The target was an ABC transporter substrate-binding protein from Acetobacteraceae.

Target sequence: MKYLPTRRRVLFSAGLVILFAAPRLLRAQAGAGAVAPIREFCDKLLDVMKAGQSAPFNTRFDMLAPVIDRVFDLTTILQNSVGASWGSLSPADQEALTAAFRQYTIASYVNSFDHYSGQRFEVLPDPQQVQPGQLIVRSRIIPQSGSPHELNYVMRSRGSTWKVVDVLADGSISQVARQRSDFRGLLASGGAPALAKRLQQKSADLSAGAK

Starting minibinder: MEELIDELEDALFDFFDAYVSGELDEEDAAKIPKEIVDRIRERFPPEDLAEIGVDDEQFEEMLDDAERDGNFPLLFYFILNVLQDLRDLPRRRQ

Here is the predicted structure of the unmutated complex.
Amino acid sequence: MKYLPTRRRVLFSAGLVILFAAPRLLRAQAGAGAVAPIREFCDKLLDVMKAGQSAPFNTRFDMLAPVIDRVFDLTTILQNSVGASWGSLSPADQEALTAAFRQYTIASYVNSFDHYSGQRFEVLPDPQQVQPGQLIVRSRIIPQSGSPHELNYVMRSRGSTWKVVDVLADGSISQVARQRSDFRGLLASGGAPALAKRLQQKSADLSAGAK
Amino acid sequence: MEELIDELEDALFDFFDAYVSGELDEEDAAKIPKEIVDRIRERFPPEDLAEIGVDDEQFEEMLDDAERDGNFPLLFYFILNVLQDLRDLPRRRQ
């Protein structure tokens, strides 16, 4: 308990038993609230994998799109991937990037999770707390044979819901950090239109089976 | 001020990319985030840090935890949130 980060909001002194119970109950509720969306996403990924290439790409895309729209904060992910220049983009450029990024994100998951060979998902029930309103939900993709792959979700609270704001591949490889590095060159050379075009091209390639 | 936040955010992301790529030894992995935190604490008023809910104790705790446990992803997201909250602070005050 002495290692609980203090946010200068000192616990109420007049109700010591209540103070200890309240933080613990709040964390448990917050943990369950952040874990459930990830289990929903993993369940849908498994559905997409089991449908596999016997279902057309667009069918699998439509299977996955609603849960990604609901579980992921795609706006925050995109803004963090673009960085400081986001605020200087025109509304038209922001809209075009948002649409292209959504298509690219969903296409990437459909392409990466395109067959089933006995894999299972394990979503750990105890999130790692970074700070109030921010958690990391850990998960594993466990193949029928071979080593598990970690896929961890950085969650931020949005009112009463939790949404994904980053994904850590192999436990540590930030999708946002990689995208920010990749996008910087395109933004510098051709601006938002060049980036939108590249994301559209990548989406088309992914729908055709490119890796 | 926004330019400083942009600079620190870029430095933070560059650090994390190098860290994940295995380009940093443990000494540099601990040093670079500390330098970013030190610049935040030097350049932003304590009043602004307090308003976003952060103080010196939290900075030191997060730095120490990362160095002890090697969990630099947690430190990265803590610093990123601090920078983003500082960027949003003028809007909150209006």
């Amino acid at each position: 308990m002495k290692y609980l980060p203090t946010r200068r909001r000192v616990l109420f002194s007049a109700g010591l038993v209540i103070l200890f119970a309240a933080p613990r109950l709040l964390r448990a509720q917050a943990g369950a609230g952040a874990v459930a969306p990830i289990r929903e996403f993993c369940d849908k990924l498994l559905d997409v994998m089991k449908a596999g290439q016997s279902a057309p790409f667009n069918t699998r895309f439509d299977m996955l799109a609603p849960v990604i729209d609901r579980v992921f904060d795609l706006t925050t992910i995109l803004q963090n991937s673009v960085g400081a220049s986001w605020g200087s983009l025109s509304p038209a450029d922001q809209e075009a990037l948002t649409a292209a990024f959504r298509q690219y994100t969903i296409a990437s998951y459909v392409n990466s999770f395109d067959h089933y060979s006995g894999q299972r998902f394990e979503v750990l029930p105890d999130p790692q707390q970074v700070q109030p309103g921010q958690l990391i939900v850990r998960s594993r993709i466990i193949p029928q044979s071979g080593s598990p792959h970690e896929l961890n979700y950085v969650m931020r609270s949005r009112g009463s819901t939790w949404k994904v704001v980053d994904v850590l591949a192999d436990g540590s490889i930030s999708q946002v950090a990689r995208q920010r590095s990749d996008f910087r060159g395109l933004l510098a050379s051709g601006g938002a239109p060049a980036l939108a075009k590249r994301l559209q091209q990548k989406s088309a390639d992914l729908s055709a089976g490119a890796k | 001020m926004e330019e400083l936040i942009d600079e620190l955010e870029d430095a933070l992301f560059d650090f994390f990319d190098a860290y994940v790529s295995g380009e940093l030894d443990e000494e540099d992995a601990a040093k670079i985030p500390k330098e970013i935190v030190d610049r935040i604490r030097e350049r932003f008023p304590p009043e602004d840090l307090a308003e976003i809910g952060v103080d010196d104790e939290q900075f030191e705790e997060m730095l120490d935890d990362a160095e002890r446990d090697g969990n630099f992803p947690l430190l990265f997201y803590f610093i990123l949130n601090v920078l983003q909250d500082l960027r949003d602070l003028p809007r909150r005050r209006q």

All structures and binding effects described here were computed predictions, not experimental findings.

## Step 1: E61->G, F78->L

With E61->G and F78->L applied to the binder, predicted binding was reduced, so the starting design remained the incumbent. E61 had only grazed target Y3, and F78 target V130 and Q131, yet the variant could not be placed reliably. Glycine may have destabilized helix 4, but neither replacement was tried alone.

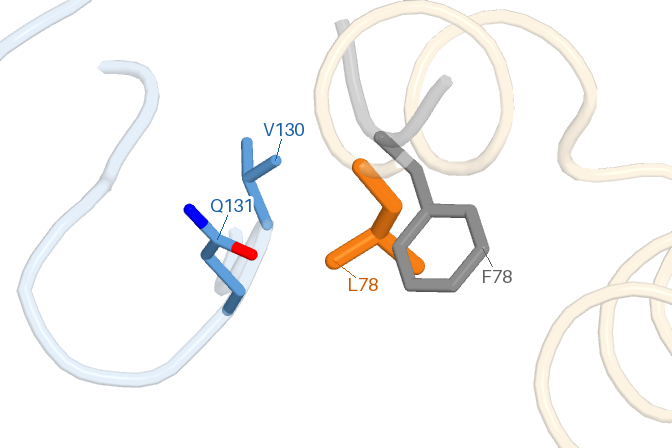
F78->L beside target V130 and Q131, with the old side chain gray, the new one orange and target residues blue. Dashes in these pictures mark polar contacts in a single prediction; the discussion ignores those that don't recur across predictions.

## Step 2: P73->T

The P73->T variant's affinity was estimated to be far higher than the incumbent's, and it took over. In helix 5, proline had rested against target S172, whereas threonine just brushed target L168. The binder shifted, and its Y77 lost a hydrogen bond to target S174. These contacts did not explain the gain, though removing proline's backbone constraint may have let the helix settle better.

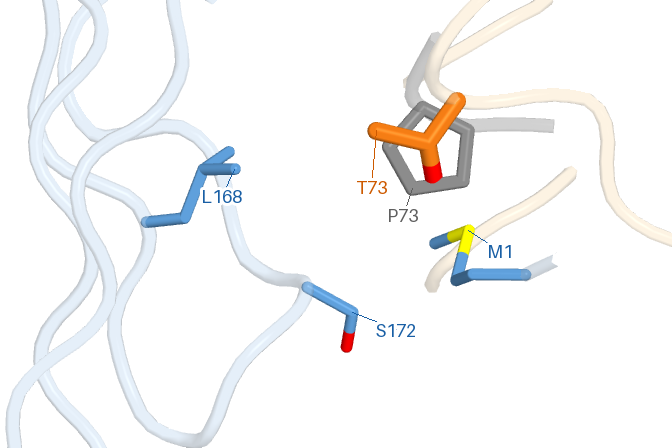
P73->T near target L168 and S172.

## Step 3: D6->N, S21->E

In the model, D6->N with S21->E seemed to help binding, and both helix 1 replacements were kept. N6 lay against target A84 as aspartate had, while E21 gained a glancing contact with target R178. Binder N81 also settled against target Q134. Attraction between glutamate and arginine may have contributed.

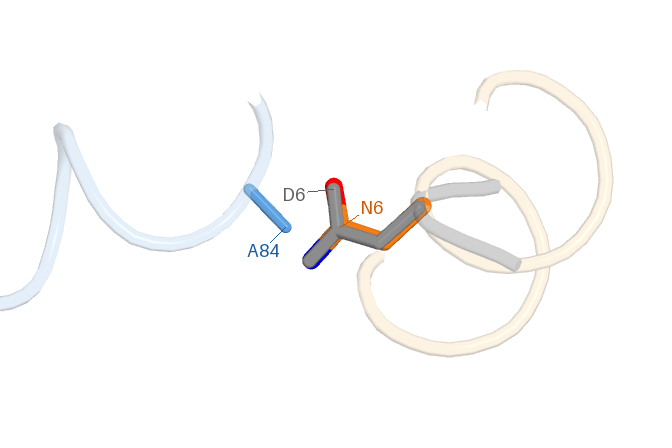
D6->N beside target A84.

## Step 4: F13->L, Y77->V

For F13->L with Y77->V, the model returned severely impaired binding, and the incumbent stayed. The F13 ring in helix 1 had covered target V176, A177 and R180, but leucine missed V176. In helix 5, Y77 had contacted target V154 and L168 and hydrogen-bonded to target D166; in a shifted pose, valine met target V130, I136 and V154. Two aromatic rings went at once, so this step alone could not assign the blame.

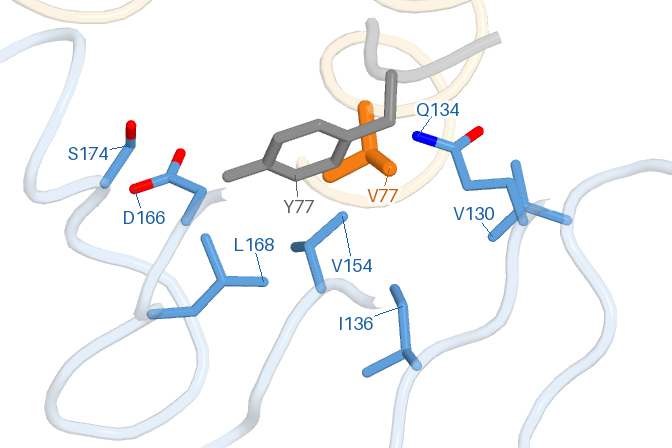
Y77->V among target V130, I136, V154, D166 and L168.

## Step 5: D10->I, Y77->R

Carrying D10->I and Y77->R, the binder was predicted to interact far more weakly than the incumbent, and both were dropped. No dependable pose emerged. Isoleucine could not keep D10's salt bridge to target R180, and arginine may have been a poor match for nonpolar target V154 and L168.

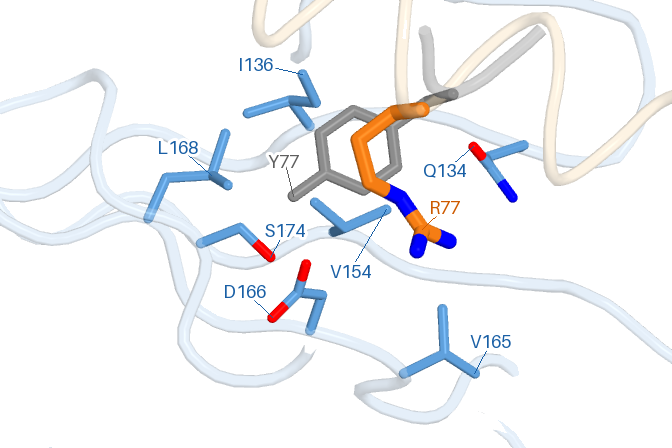
Y77->R with target V154, D166 and L168.

## Step 6: Y77->V

Adding Y77->V alone was expected to make binding tighter, and this variant became the incumbent. Valine kept the contact with target V154 but gave up target D166 and L168. As the pose shifted, binder F76 reached target S174, binder N81 hydrogen-bonded to target Q131, and binder D88 paired with target R156, although binder E9 lost its salt bridge to target R180. The smaller side chain probably let helix 5 reseat.

Only F13->L separated this variant from that of step 4, which pointed to leucine as the cause of the earlier drop.

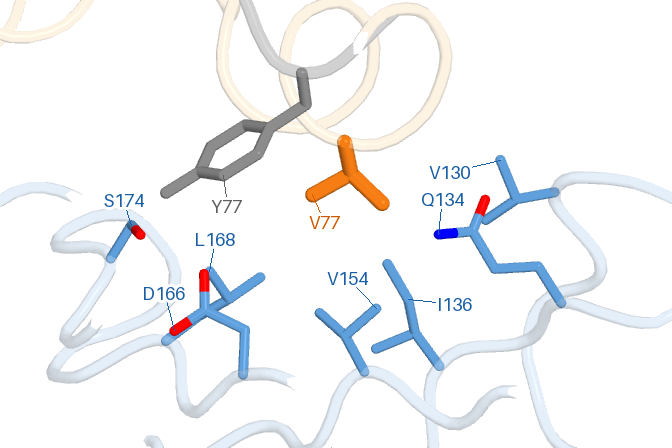
Y77->V near target V154, D166 and L168.

## Step 7: F13->Y, G53->L, L74->V, F78->V

With F13->Y, G53->L, L74->V and F78->V applied, modelled binding was greatly reduced, and none was kept. Y13 hydrogen-bonded to the backbone of target N80 and stayed on target R180, but left target V176 and A177. Loop residue L53 grazed target Q131, position 74 moved from target Q128 to I136, and V78 kept its predecessor's partners. The shifted binder lost the salt bridges from D14 to target R184 and from D88 to target R156, plausibly part of the cost.

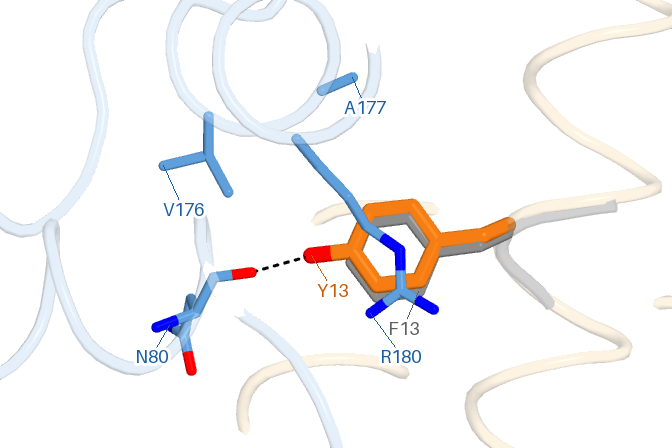
F13->Y near target N80, V176, A177 and R180, with the old binder laid onto the new pose.

## Step 8: F16->L, E67->K

Affinity with F16->L and E67->K was estimated to be lower than that of the incumbent, which stayed. F16 in helix 1 had leaned on target S174, whereas leucine only skimmed target S174 and A177. Position 67 in helix 4 had no lasting target contact either way, so looser packing seemed the likelier cause, though the charge reversal could have mattered.

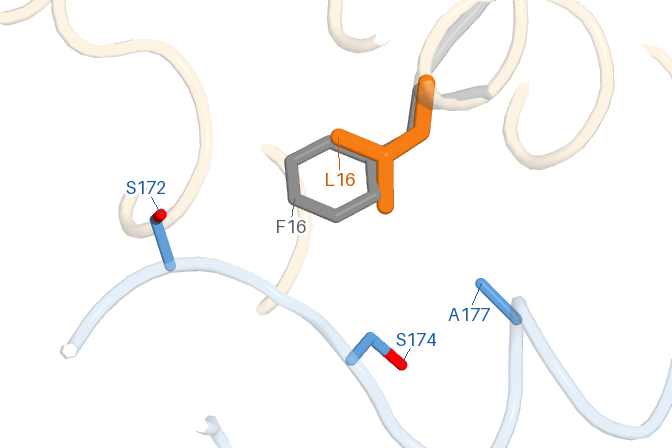
F16->L beside target S174 and A177.

## Step 9: D17->N, G70->V

D17->N with G70->V seemed to matter little for predicted binding, and neither was adopted. D17 had lightly touched target A177 and S181; asparagine sat against A177 and hydrogen-bonded to its backbone. Binder loop position 70 stayed off the interface. The new bond may merely have replaced one to water.

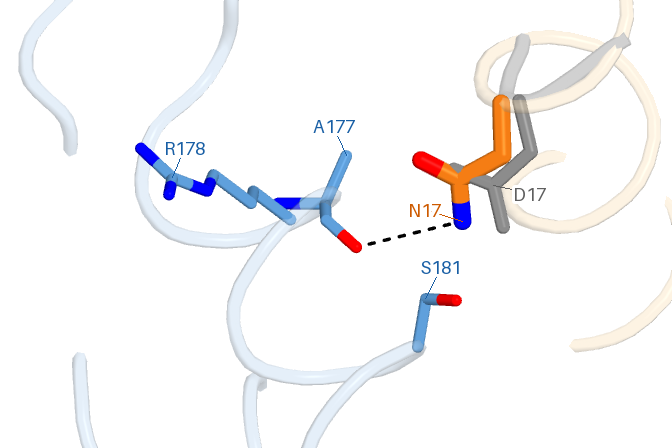
D17->N near target A177 and S181.

## Step 10: V20->R, L74->K, N81->G, Q84->N

The model's output for V20->R, L74->K, N81->G and Q84->N was improved binding, and all four entered the incumbent. R20 lay against target I173, which valine had hardly reached. K74 kept leucine's contact with target Q128, added target V130 and hydrogen-bonded to the backbone of target Q129, as suits a long carbon chain with a polar tip.

G81 gave up hydrogen bonds to target Q131 and R156, but binder D85 now bonded to the former and the backbone of N84 to the latter. N84 also preserved the hydrogen bond to target N80, while binder M62 and L80 gained packing with target V130 and N80, respectively. No single replacement could be credited.

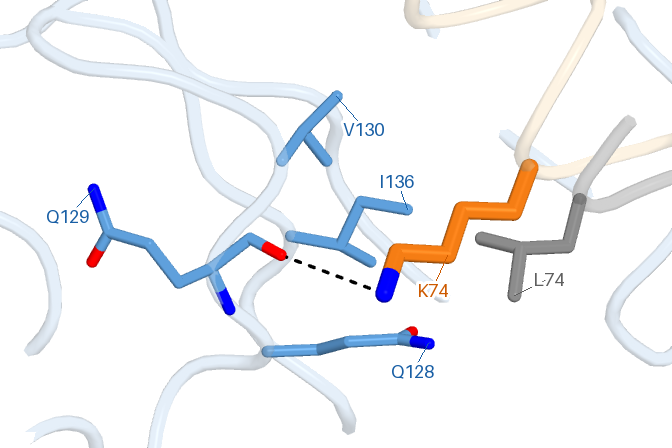
L74->K beside target Q128, Q129 and V130.

## Step 11: R20->D

Carrying R20->D, the binder formed a computed interaction that roughly matched the incumbent's, so R20 stayed. Aspartate only brushed target S172 and I173, and binder Q58 lost its hydrogen bond to the backbone of target V130. Neither arginine's charge nor its packing appeared essential.

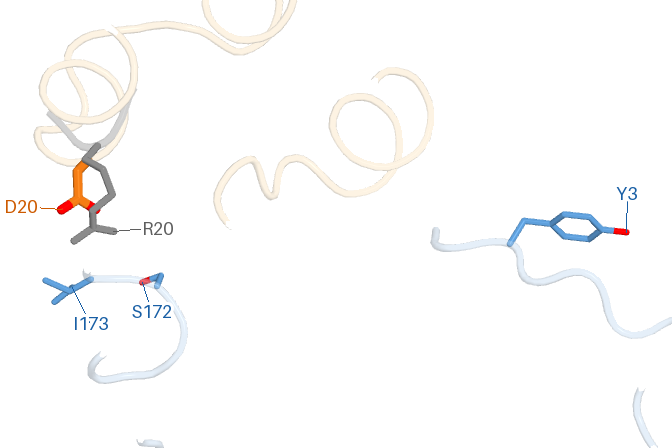
R20->D near target S172 and I173.

## Step 12: E9->W, F13->Y, F16->Q, D88->A

Adding E9->W, F13->Y, F16->Q and D88->A was predicted to make binding much weaker, and the set was discarded. W9 pressed more closely on target N80, Y13 kept phenylalanine's partners, and Q16 traded packing with target A177 for a hydrogen bond to the backbone of target S172. A88 erased salt bridges to target R156 and R158, and the bonds to the target backbone at Q129 and V130 also went. These losses, or tyrosine's added hydroxyl, could have been responsible.

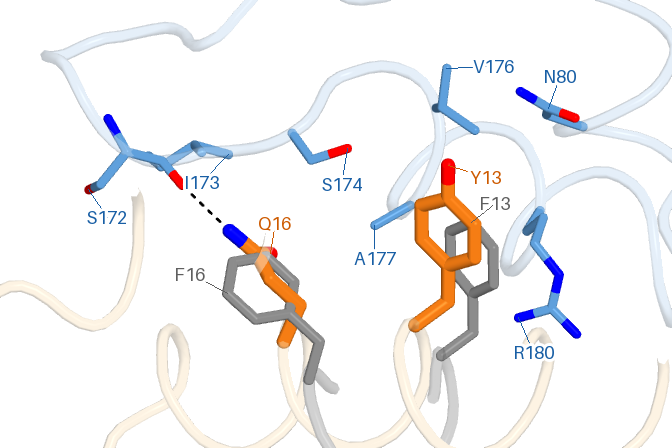
F13->Y and F16->Q with target S172, V176, A177 and R180.

## Step 13: R20->Y, G53->F

With R20->Y and G53->F applied, computed binding was reduced, and the incumbent held. Neither ring found a stable target partner, whereas R20 had met target I173 and G53 had grazed target P132. Binder Q58 and M62 both let go of target V130, perhaps because a bulky residue disturbed the loop before helix 4.

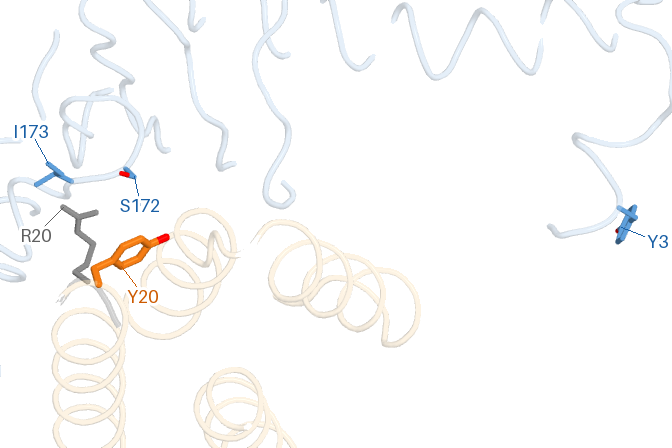
R20->Y with target S172 and I173.

## Step 14: D17->Y, A50->V, E61->L, K74->S

The variant with D17->Y, A50->V, E61->L and K74->S had a lower estimated affinity than the incumbent and was dropped. Y17 rested on target S181, while binder positions 50 and 61 remained without steady contacts. S74 hydrogen-bonded to target Q128 but lost lysine's packing and its bond to target Q129, and binder M62 left target V130. Serine was plausibly too short, though it was not tested alone.

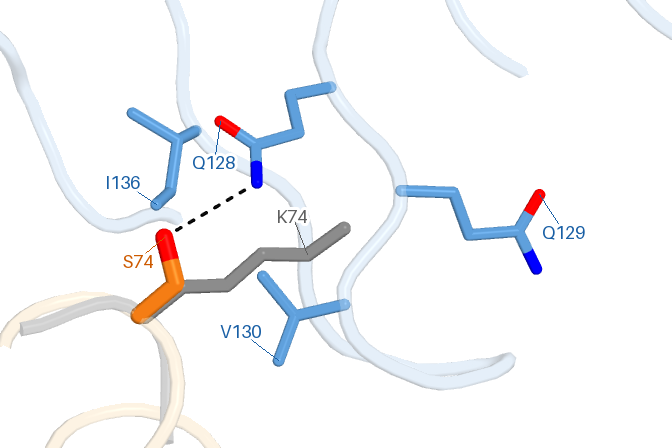
K74->S beside target Q128, Q129 and V130.

## Step 15: F13->Y, D17->F, E21->Q, R91->Q

Together, F13->Y, D17->F, E21->Q and R91->Q seemed to hurt predicted binding badly, and none carried forward. Y13 retained phenylalanine's contacts, F17 spread over target A177, R178 and S181, and binder positions 21 and 91 stayed unengaged. Elsewhere, binder Q58 and M62 lost target V130, and binder T73 lost target L168. Extra bulk on helix 1 may have pried those contacts apart.

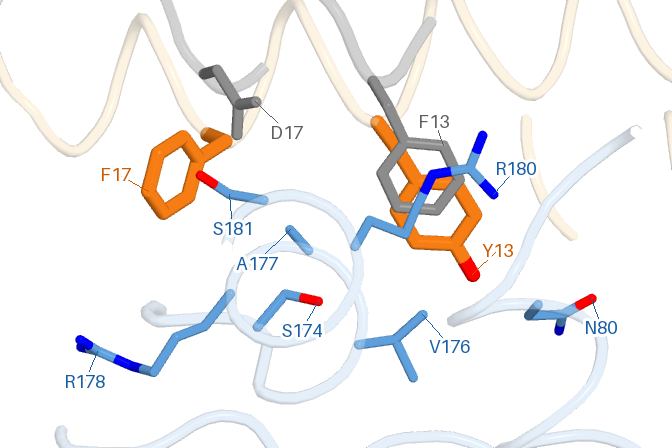
F13->Y and D17->F near target V176, A177, R178, R180 and S181.

## Step 16: F13->I, R20->K

For F13->I with R20->K, the model gave strongly impaired binding, leaving the incumbent in place. Isoleucine held target A177 but lost V176 and R180, and position 20 moved from target I173 to S172. The pose shifted, breaking binder D14's salt bridge to target R184 and putting binder R87 near the like charge of target R180. Since position 20 had tolerated even aspartate, the missing ring was the likelier cause.

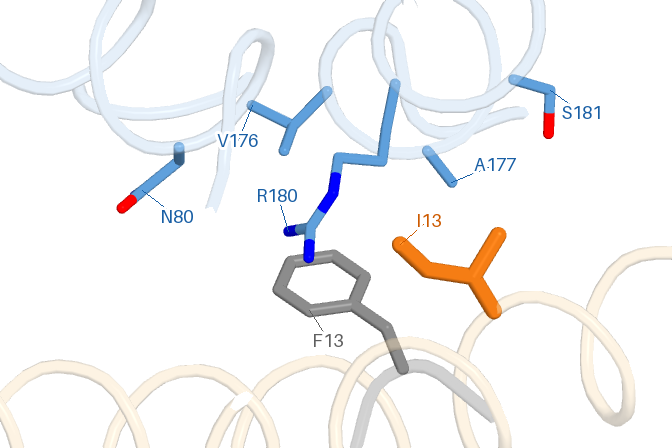
F13->I with target V176, A177 and R180.

## The overall best design

The last incumbent carried D6->N, V20->R, S21->E, P73->T, L74->K, Y77->V, N81->G and Q84->N. It was predicted to bind far better than the start, with a confidently modelled interface.

Final sequence: MEELINELEDALFDFFDAYREGELDEEDAAKIPKEIVDRIRERFPPEDLAEIGVDDEQFEEMLDDAERDGNFTKLFVFILGVLNDLRDLPRRRQ

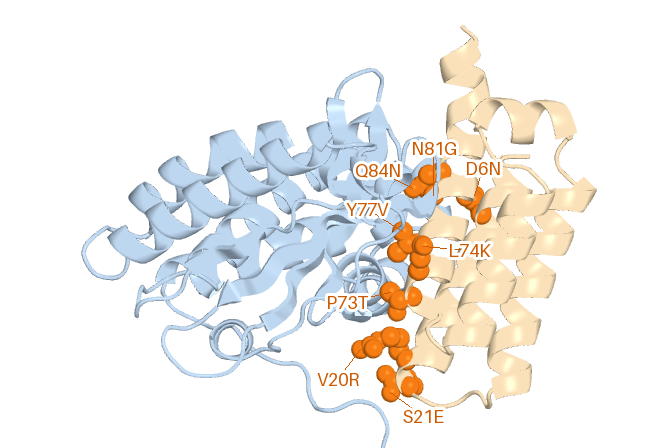
The whole final complex, with the target pale blue, the binder pale orange and side chains that differ from the start as orange spheres.

On binder helix 1, the predictions favored phenylalanine at 13 against target V176, A177 and R180, and probably phenylalanine at 16. Acidic residues at binder positions 10 and 14 paired with target R180 and R184, though neither was varied alone.

On helix 5, they favored threonine over proline at 73 and compact, nonpolar valine over tyrosine at 77. Less direct evidence supported a long side chain like lysine at 74 along target Q128 to V130, acids at binder 85 and 88 facing target R156, and keeping binder Q58 and M62 on target V130.

The main thing to avoid was replacing binder F13: every variant with leucine, isoleucine or tyrosine there was predicted to bind far worse, although each carried other changes. Variants with bulky residues at binder 17 or 53, or arginine at 77, were also disfavored, with the same caveat.